# Minibinder mutations against RsfS

The target was the ribosomal silencing factor RsfS from Coxiellaceae.

Target sequence: MLETAALRDLALKVLDDNKAIDIKDIDVTSLTNVTDRMVVCSATSTRHANALADKLVRAMRDQGIRPLGIEGEEQGEWILVDLVNIVVHIMLPSARQFYDLEKLWRTTEQFRKEHEN

Starting binder sequence: MSKRDRLRLYRLSVKFVREAVRAAAGGKSPEEFTEEQKELLQQAIDILELVWDNGDEIDEEELRERFREIAEEFERRR

A model of the two together, with the target as the first chain:
Amino acid sequence: MLETAALRDLALKVLDDNKAIDIKDIDVTSLTNVTDRMVVCSATSTRHANALADKLVRAMRDQGIRPLGIEGEEQGEWILVDLVNIVVHIMLPSARQFYDLEKLWRTTEQFRKEHEN
Amino acid sequence: MSKRDRLRLYRLSVKFVREAVRAAAGGKSPEEFTEEQKELLQQAIDILELVWDNGDEIDEEELRERFREIAEEFERRR
């Protein structure tokens, strides 16, 4: 099994190679017990989002890694790929803006910094 | 609770938030949601945040019940 850093690097490379947009990689170990890293990116269409998910899953399978779970493939507007130590969100820009999940993670850390002063 | 259990709850929360948005949309964009619909969606997002922040405080049965209550409230406010 790949370590988290190698797993993250592979996921980022696959997403970038397949033209995912605005890829963010967030260390969440200080924020939650759910996972170690959250990777968020945008796709231009539901078809593109599904292609990104497929490419990611295939690349991981070639490394002997199967996702623990996948959500949202049917609609393709917000797909979650659970790689255990890393969770990958592939979202249309409208879904990414509306849900603003990365704000949740950044806001928690940002909130703490603002209240420490 | 195991890490896999927390991940499963997180995945279920994402699934249920997506489902709540689809039910609320009824063919319209999120920008057209009423204040009541936005409030209900915020309640769904708050449950996802609870799992993110303190997943050990809720199990799958309670998670499903909370999302069911939100779905029922959407139906009452249609």

All complexes were modelled, and the binding outcomes are predictions drawn from those models, not measurements.

Step 1. With R6K/R11H applied, predicted binding weakened. Both positions lie in the binder's first helix. R6 had hydrogen-bonded to the backbone of target N33, which lysine only grazed. R11 had formed a salt bridge with target D82, whereas the shorter, mostly neutral histidine still lay on the target's strands but missed D82. Either loss could have mattered, and the starting design remained the parent.

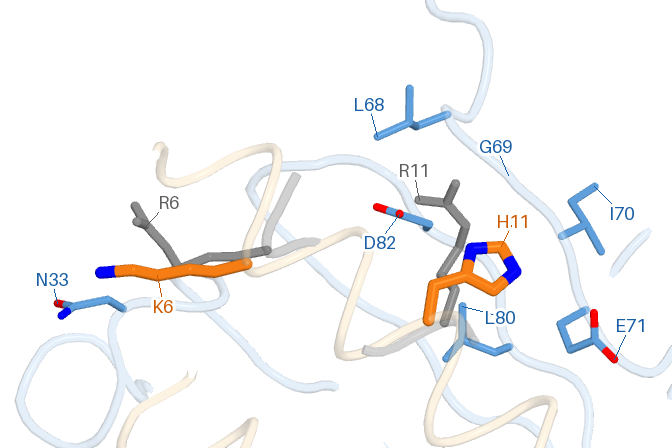
R6K/R11H near target N33, E71, L80 and D82, with old side chains in gray, new ones in orange and target residues in blue. These views use one predicted model apiece and draw its polar contacts as dashes; only those that persist from model to model count as bonds in the text.

Step 2. The binder was altered by L7R, and its modelled grip loosened. L7, in the first helix, had nestled against target V34, L68, D82 and V84. Arginine gained a salt bridge to D82 but left L68, and binder K3 and R6 lost hydrogen bonds to the target. This largely nonpolar patch probably suited leucine better than a long, charged side chain. L7 was kept.

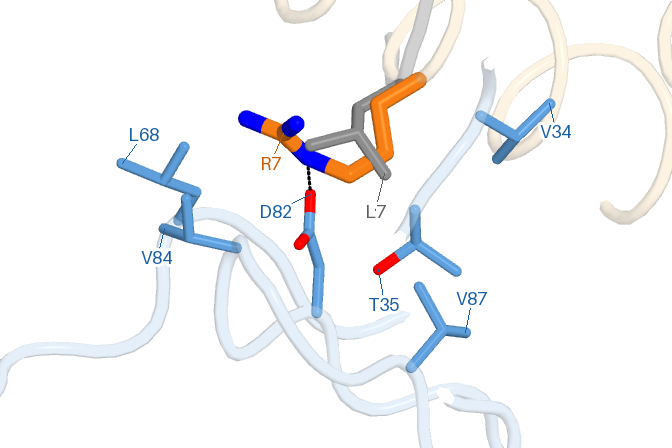
L7R among target V34, L68, D82, V84 and V87.

Step 3. For E49D, the prediction was binding much like the parent's. Glutamate and aspartate both rested against target L104 from the binder's second helix, so the contact apparently did not need the longer side chain. The mutation was not adopted.

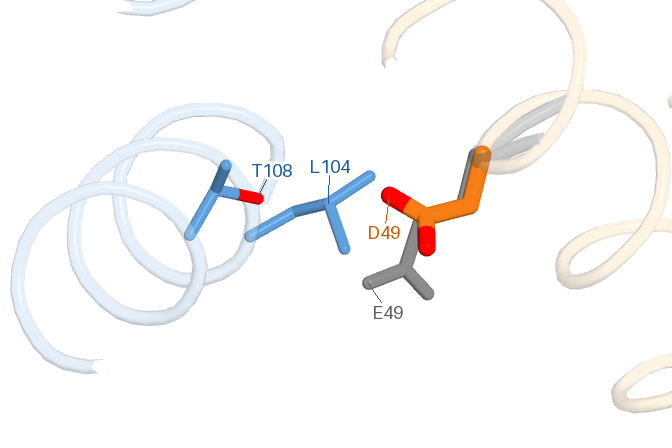
E49D beside target L104 and T108.

Step 4. Set against the parent, the F33Q variant was predicted to bind about equally well. F33, in the loop between the binder's first two helices, had leaned on target F98, which glutamine hardly reached. The aromatic contact seemed dispensable, perhaps because binder P30 and L41 also covered F98. The parent was unchanged.

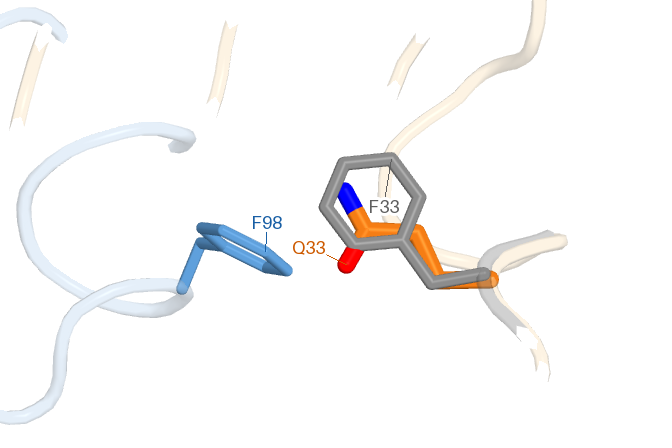
F33Q beside target F98.

Step 5. Upon K3M/R11Y, the complex was predicted to form far less readily. In the parent's first helix, K3 had a salt bridge to target D36 and a hydrogen bond to target N85, while R11 paired with target D82. Neither replacement carries a positive charge, a plausible cause, but the variant could not be placed reliably on the target and its contacts remained unknown. It was discarded.

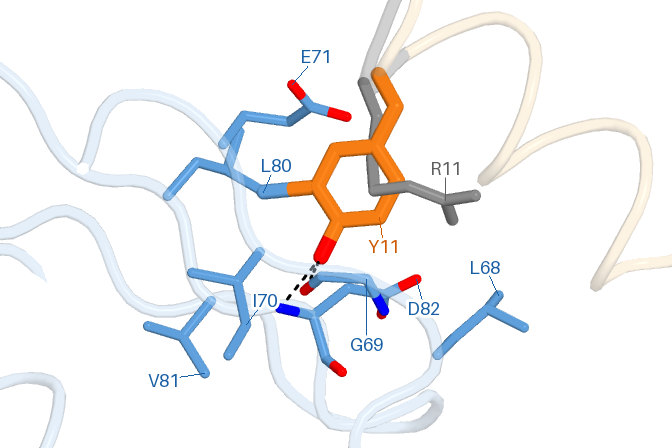
R11Y with target L68, G69, E71, L80 and D82.

Step 6. When V21G was applied, predicted binding strengthened. V21, in the first helix, had pressed against target F98 and Y99. Glycine only brushed Y99, but binder V17 now reached target W78. Although glycine usually destabilizes a helix, removing the branched side chain may have let this one settle more snugly on the target. The variant became the parent.

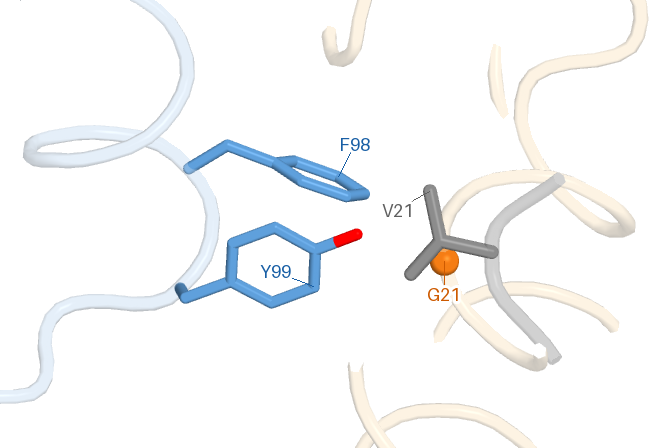
V21G facing target F98 and Y99.

Step 7. W52F/G55P was introduced, and the modelled grip tightened. At position 52, in the second helix, phenylalanine kept tryptophan's contacts with target V28, T32, M38 and W105, including the backbone hydrogen bond to T32. It gave up target V34 and added L31 and L104. In the following loop, G55 had made no lasting contact, whereas proline covered V34. The smaller ring and rigid proline may have shared this hydrophobic surface better, though their effects were not separated. Both were carried forward.

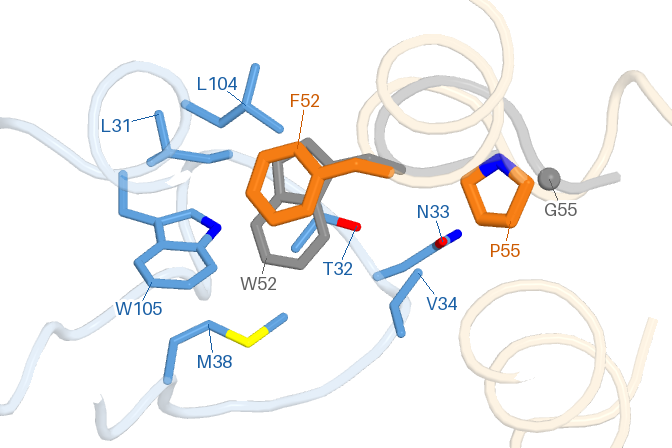
W52F/G55P with target L31, T32, V34, M38, L104 and W105.

Step 8. As for V14Y/R22Q, predicted binding matched the parent's. In the first helix, V14 had rested on target W78 and L80. Tyrosine kept these contacts and hydrogen-bonded to the backbone of target E71 and W78. Glutamine stayed against target Q75, as R22 had, and added a hydrogen bond. However, binder R18 lost its own bond to Q75 and K15 left target E71, so gains and losses may have cancelled. Neither mutation was kept.

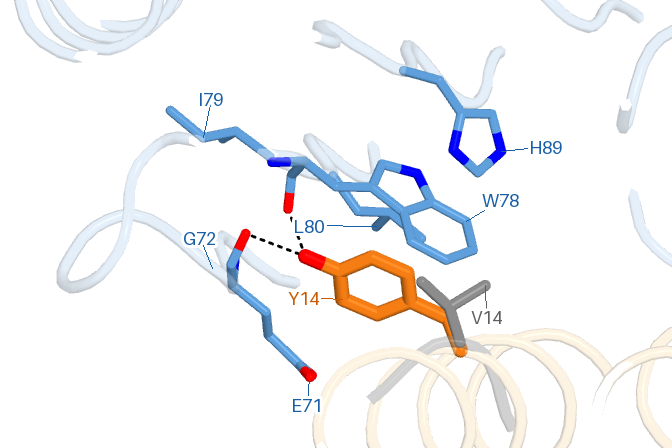
V14Y near target E71, W78 and L80.

Step 9. Compared with the parent, the L7Y/R11E variant was predicted to bind far more weakly. Tyrosine abandoned L7's hydrophobic partners, target V34, L68 and V84, and lay against L80, D82 and V87. Glutamate lost R11's salt bridge and put a negative charge near target E71 and D82. Poor fit and charge repulsion probably combined, and the pair was dropped.

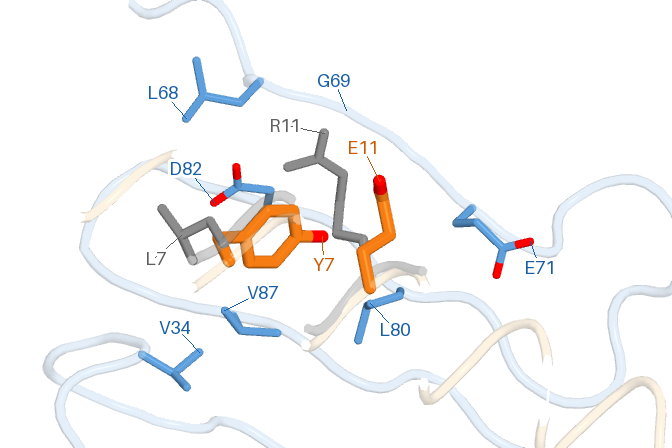
L7Y/R11E near target V34, L68, E71, L80 and D82.

Step 10. With R22I/I45M, the complex was expected to form more readily. Isoleucine kept R22's contact with target Q75 and added E77. In the second helix, methionine kept I45's contact with target Y99 and extended to L101, a hydrophobic neighbor suited to its long, flexible chain. Binder R18 also gained a salt bridge to target E77 and a hydrogen bond to the backbone of W78. Neither mutation could be credited alone, and the variant became the parent.

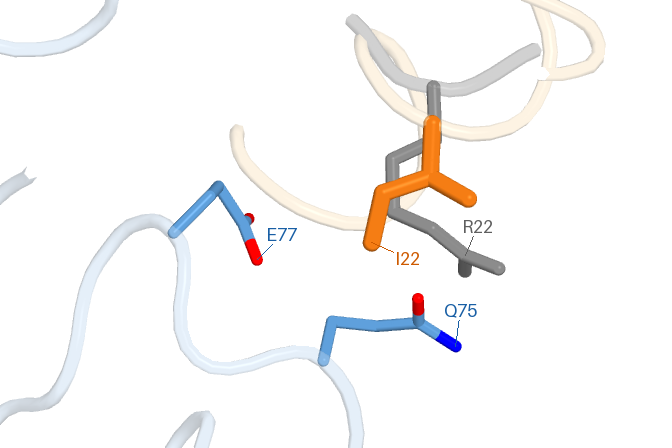
R22I beside target Q75 and E77.

Step 11. Applying I22L/E31R left predicted binding essentially unchanged. Leucine touched target Q75 but no longer E77. In the binder's loop, E31 had only skimmed target S94, and arginine found no stable partner. Binder K3 also lost its salt bridge to target D36. These peripheral contacts seemed to count for little, and the parent stayed.

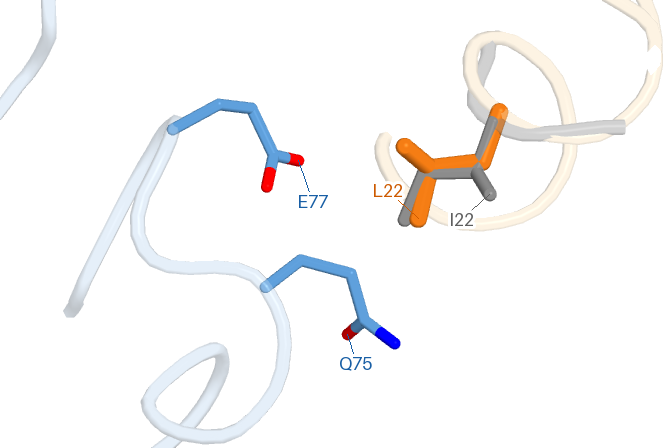
I22L beside target Q75 and E77.

Step 12. The binder received K3R, and its modelled grip stayed as it was. Arginine reproduced lysine's salt bridge to target D36, hydrogen bond to N85 and contact with V84, and also touched T35. Either basic residue appeared to serve at the start of the first helix, and K3 was retained.

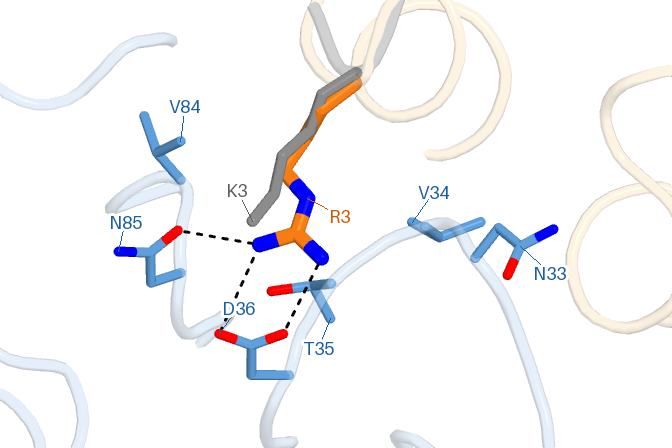
K3R near target T35, D36, V84 and N85.

Step 13. For K3R/A25R, binding was predicted to resemble the parent's. R3 behaved as in step 12. A25, late in the first helix, had been clear of the target, whereas arginine formed a salt bridge with target E77. Binder R18 meanwhile lost its bonds to target E77 and W78, suggesting that one arginine had merely replaced another. The pair was not adopted.

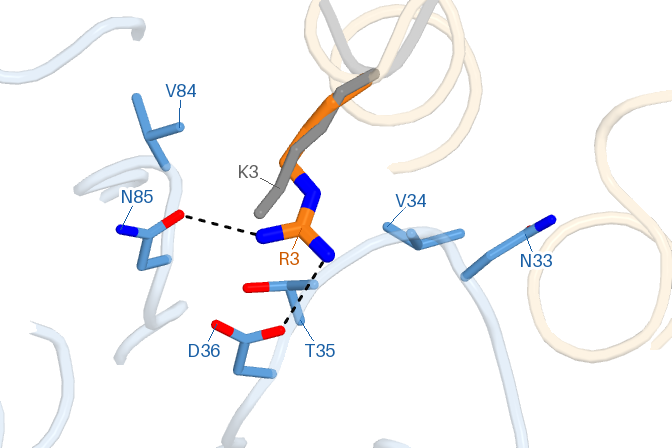
K3R with target T35, D36, V84 and N85.

Step 14. The K3R/D53R variant and the parent were predicted to bind about the same. R3 kept the polar bonds to target D36 and N85 but left V84. In the second helix, D53 had scarcely met target L31, while arginine hydrogen-bonded to the backbone of target L104. Binder R18 and I22 lost their interactions with target E77, possibly offsetting that gain. The parent was kept.

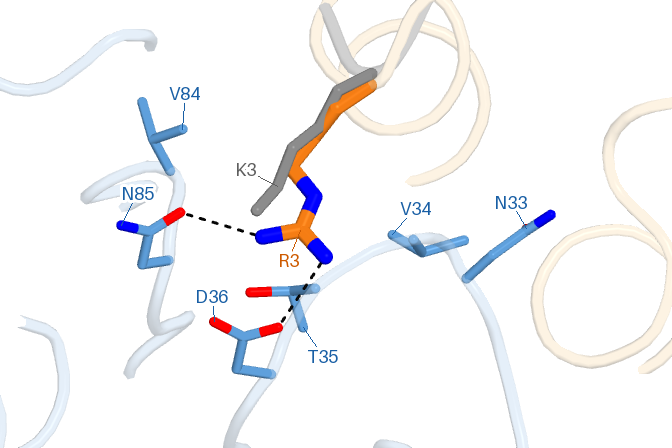
K3R alongside target T35, D36, V84 and N85.

Step 15. Upon D46N, the complex was expected to form as readily as before. Neither side chain held a steady contact with the target from this second-helix position, which probably explains why removing the charge made no clear difference. D46 stayed.

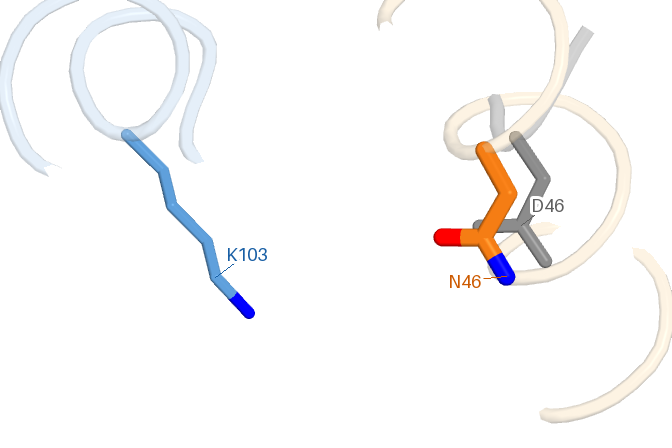
D46N near target K103.

Step 16. When S13A/F52W was applied, predicted binding weakened. Position 13, in the first helix, stayed off the target as either residue. Tryptophan at 52 traded target L31 for V34 and added a hydrogen bond to the backbone of target L104, so the contacts did not readily explain the decline. The larger ring may have fitted less well, consistent with step 7, but an indirect effect of S13A could not be excluded. Both were discarded.

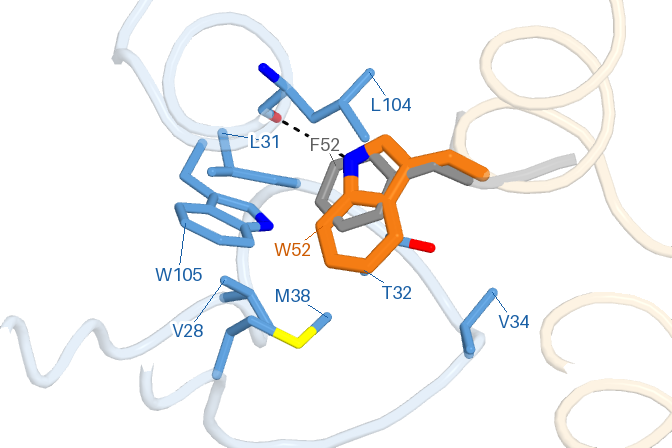
F52W among target V28, L31, V34, M38, L104 and W105.

Step 17. The binder was changed by D56S, and its modelled grip held steady. D56, in the loop after the second helix, had made only glancing contact with target N33, and serine made none that lasted. Binder R6 gained hydrogen bonds to N33 while K3 lost its salt bridge to target D36, with no evident net effect. The parent stayed.

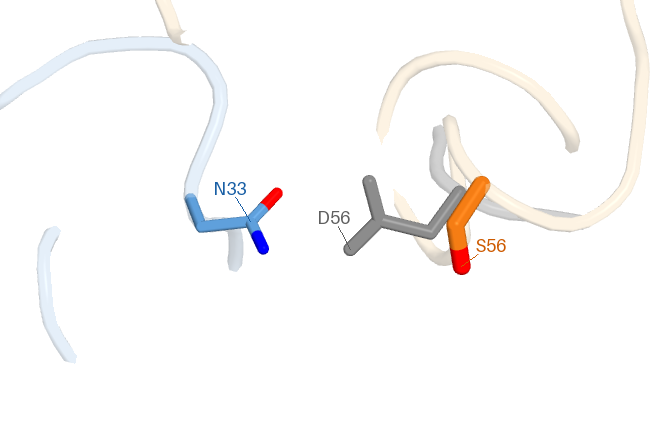
D56S near target N33.

Step 18. As for R4M, predicted binding again matched the parent's. Both side chains lay against target L68 from the first helix, suggesting that the contact relied on arginine's nonpolar stem and not its charge. The salt bridge from binder K3 to target D36 disappeared without apparent cost. R4 was retained.

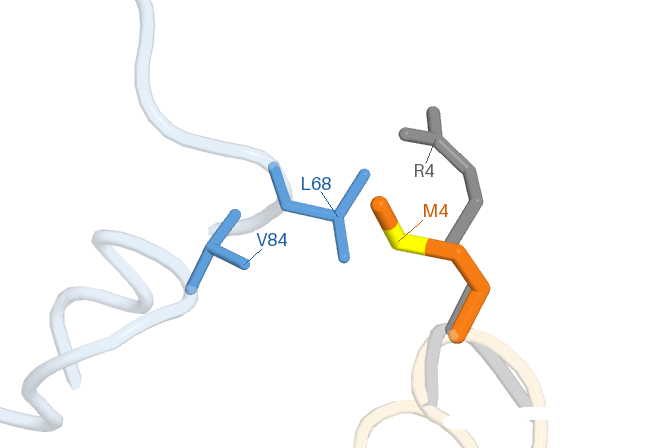
R4M beside target L68 and V84.

The best design was the parent made in step 10, carrying V21G/R22I/I45M/W52F/G55P. It was predicted to bind far better than the starting design, with a confidently modelled interface.

Final binder sequence: MSKRDRLRLYRLSVKFVREAGIAAAGGKSPEEFTEEQKELLQQAMDILELVFDNPDEIDEEELRERFREIAEEFERRR

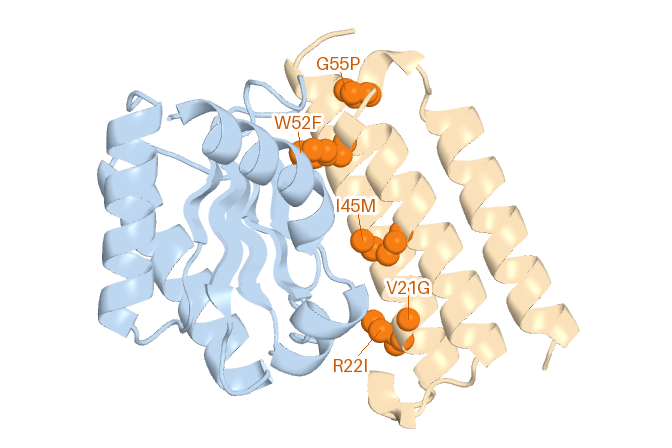
The final complex, with the target in pale blue, the binder in pale orange and side chains that differ from the start as orange spheres.

On RsfS, the predictions favored a first helix laid across the target's strands, with leucine at binder position 7 against target V34, L68 and V84, and arginine at 11 paired with target D82. Binder Y10, V14, V17 and R18 completed this face over target L80, H89 and W78, although their individual worth was not isolated. Glycine was preferred to valine at binder position 21, opposite target F98 and Y99.

The predictions also favored nonpolar side chains around that core, each supported only as part of a pair. Binder F52 sat among target L31, M38, L104 and W105, with P55 on target V34. Binder M45 lay on target Y99 and L101, with I22 beside target Q75 and E77.

The models argued against arginine at binder position 7, against replacing R11 and, less firmly, against tyrosine at 7 or tryptophan at 52. Every variant lacking R11 fared worse, though each carried a second mutation. Binder positions 3, 4, 33, 46, 49 and 56 tolerated the single mutations tried, and extra salt bridges or hydrogen bonds at the rim did not reliably improve predicted binding.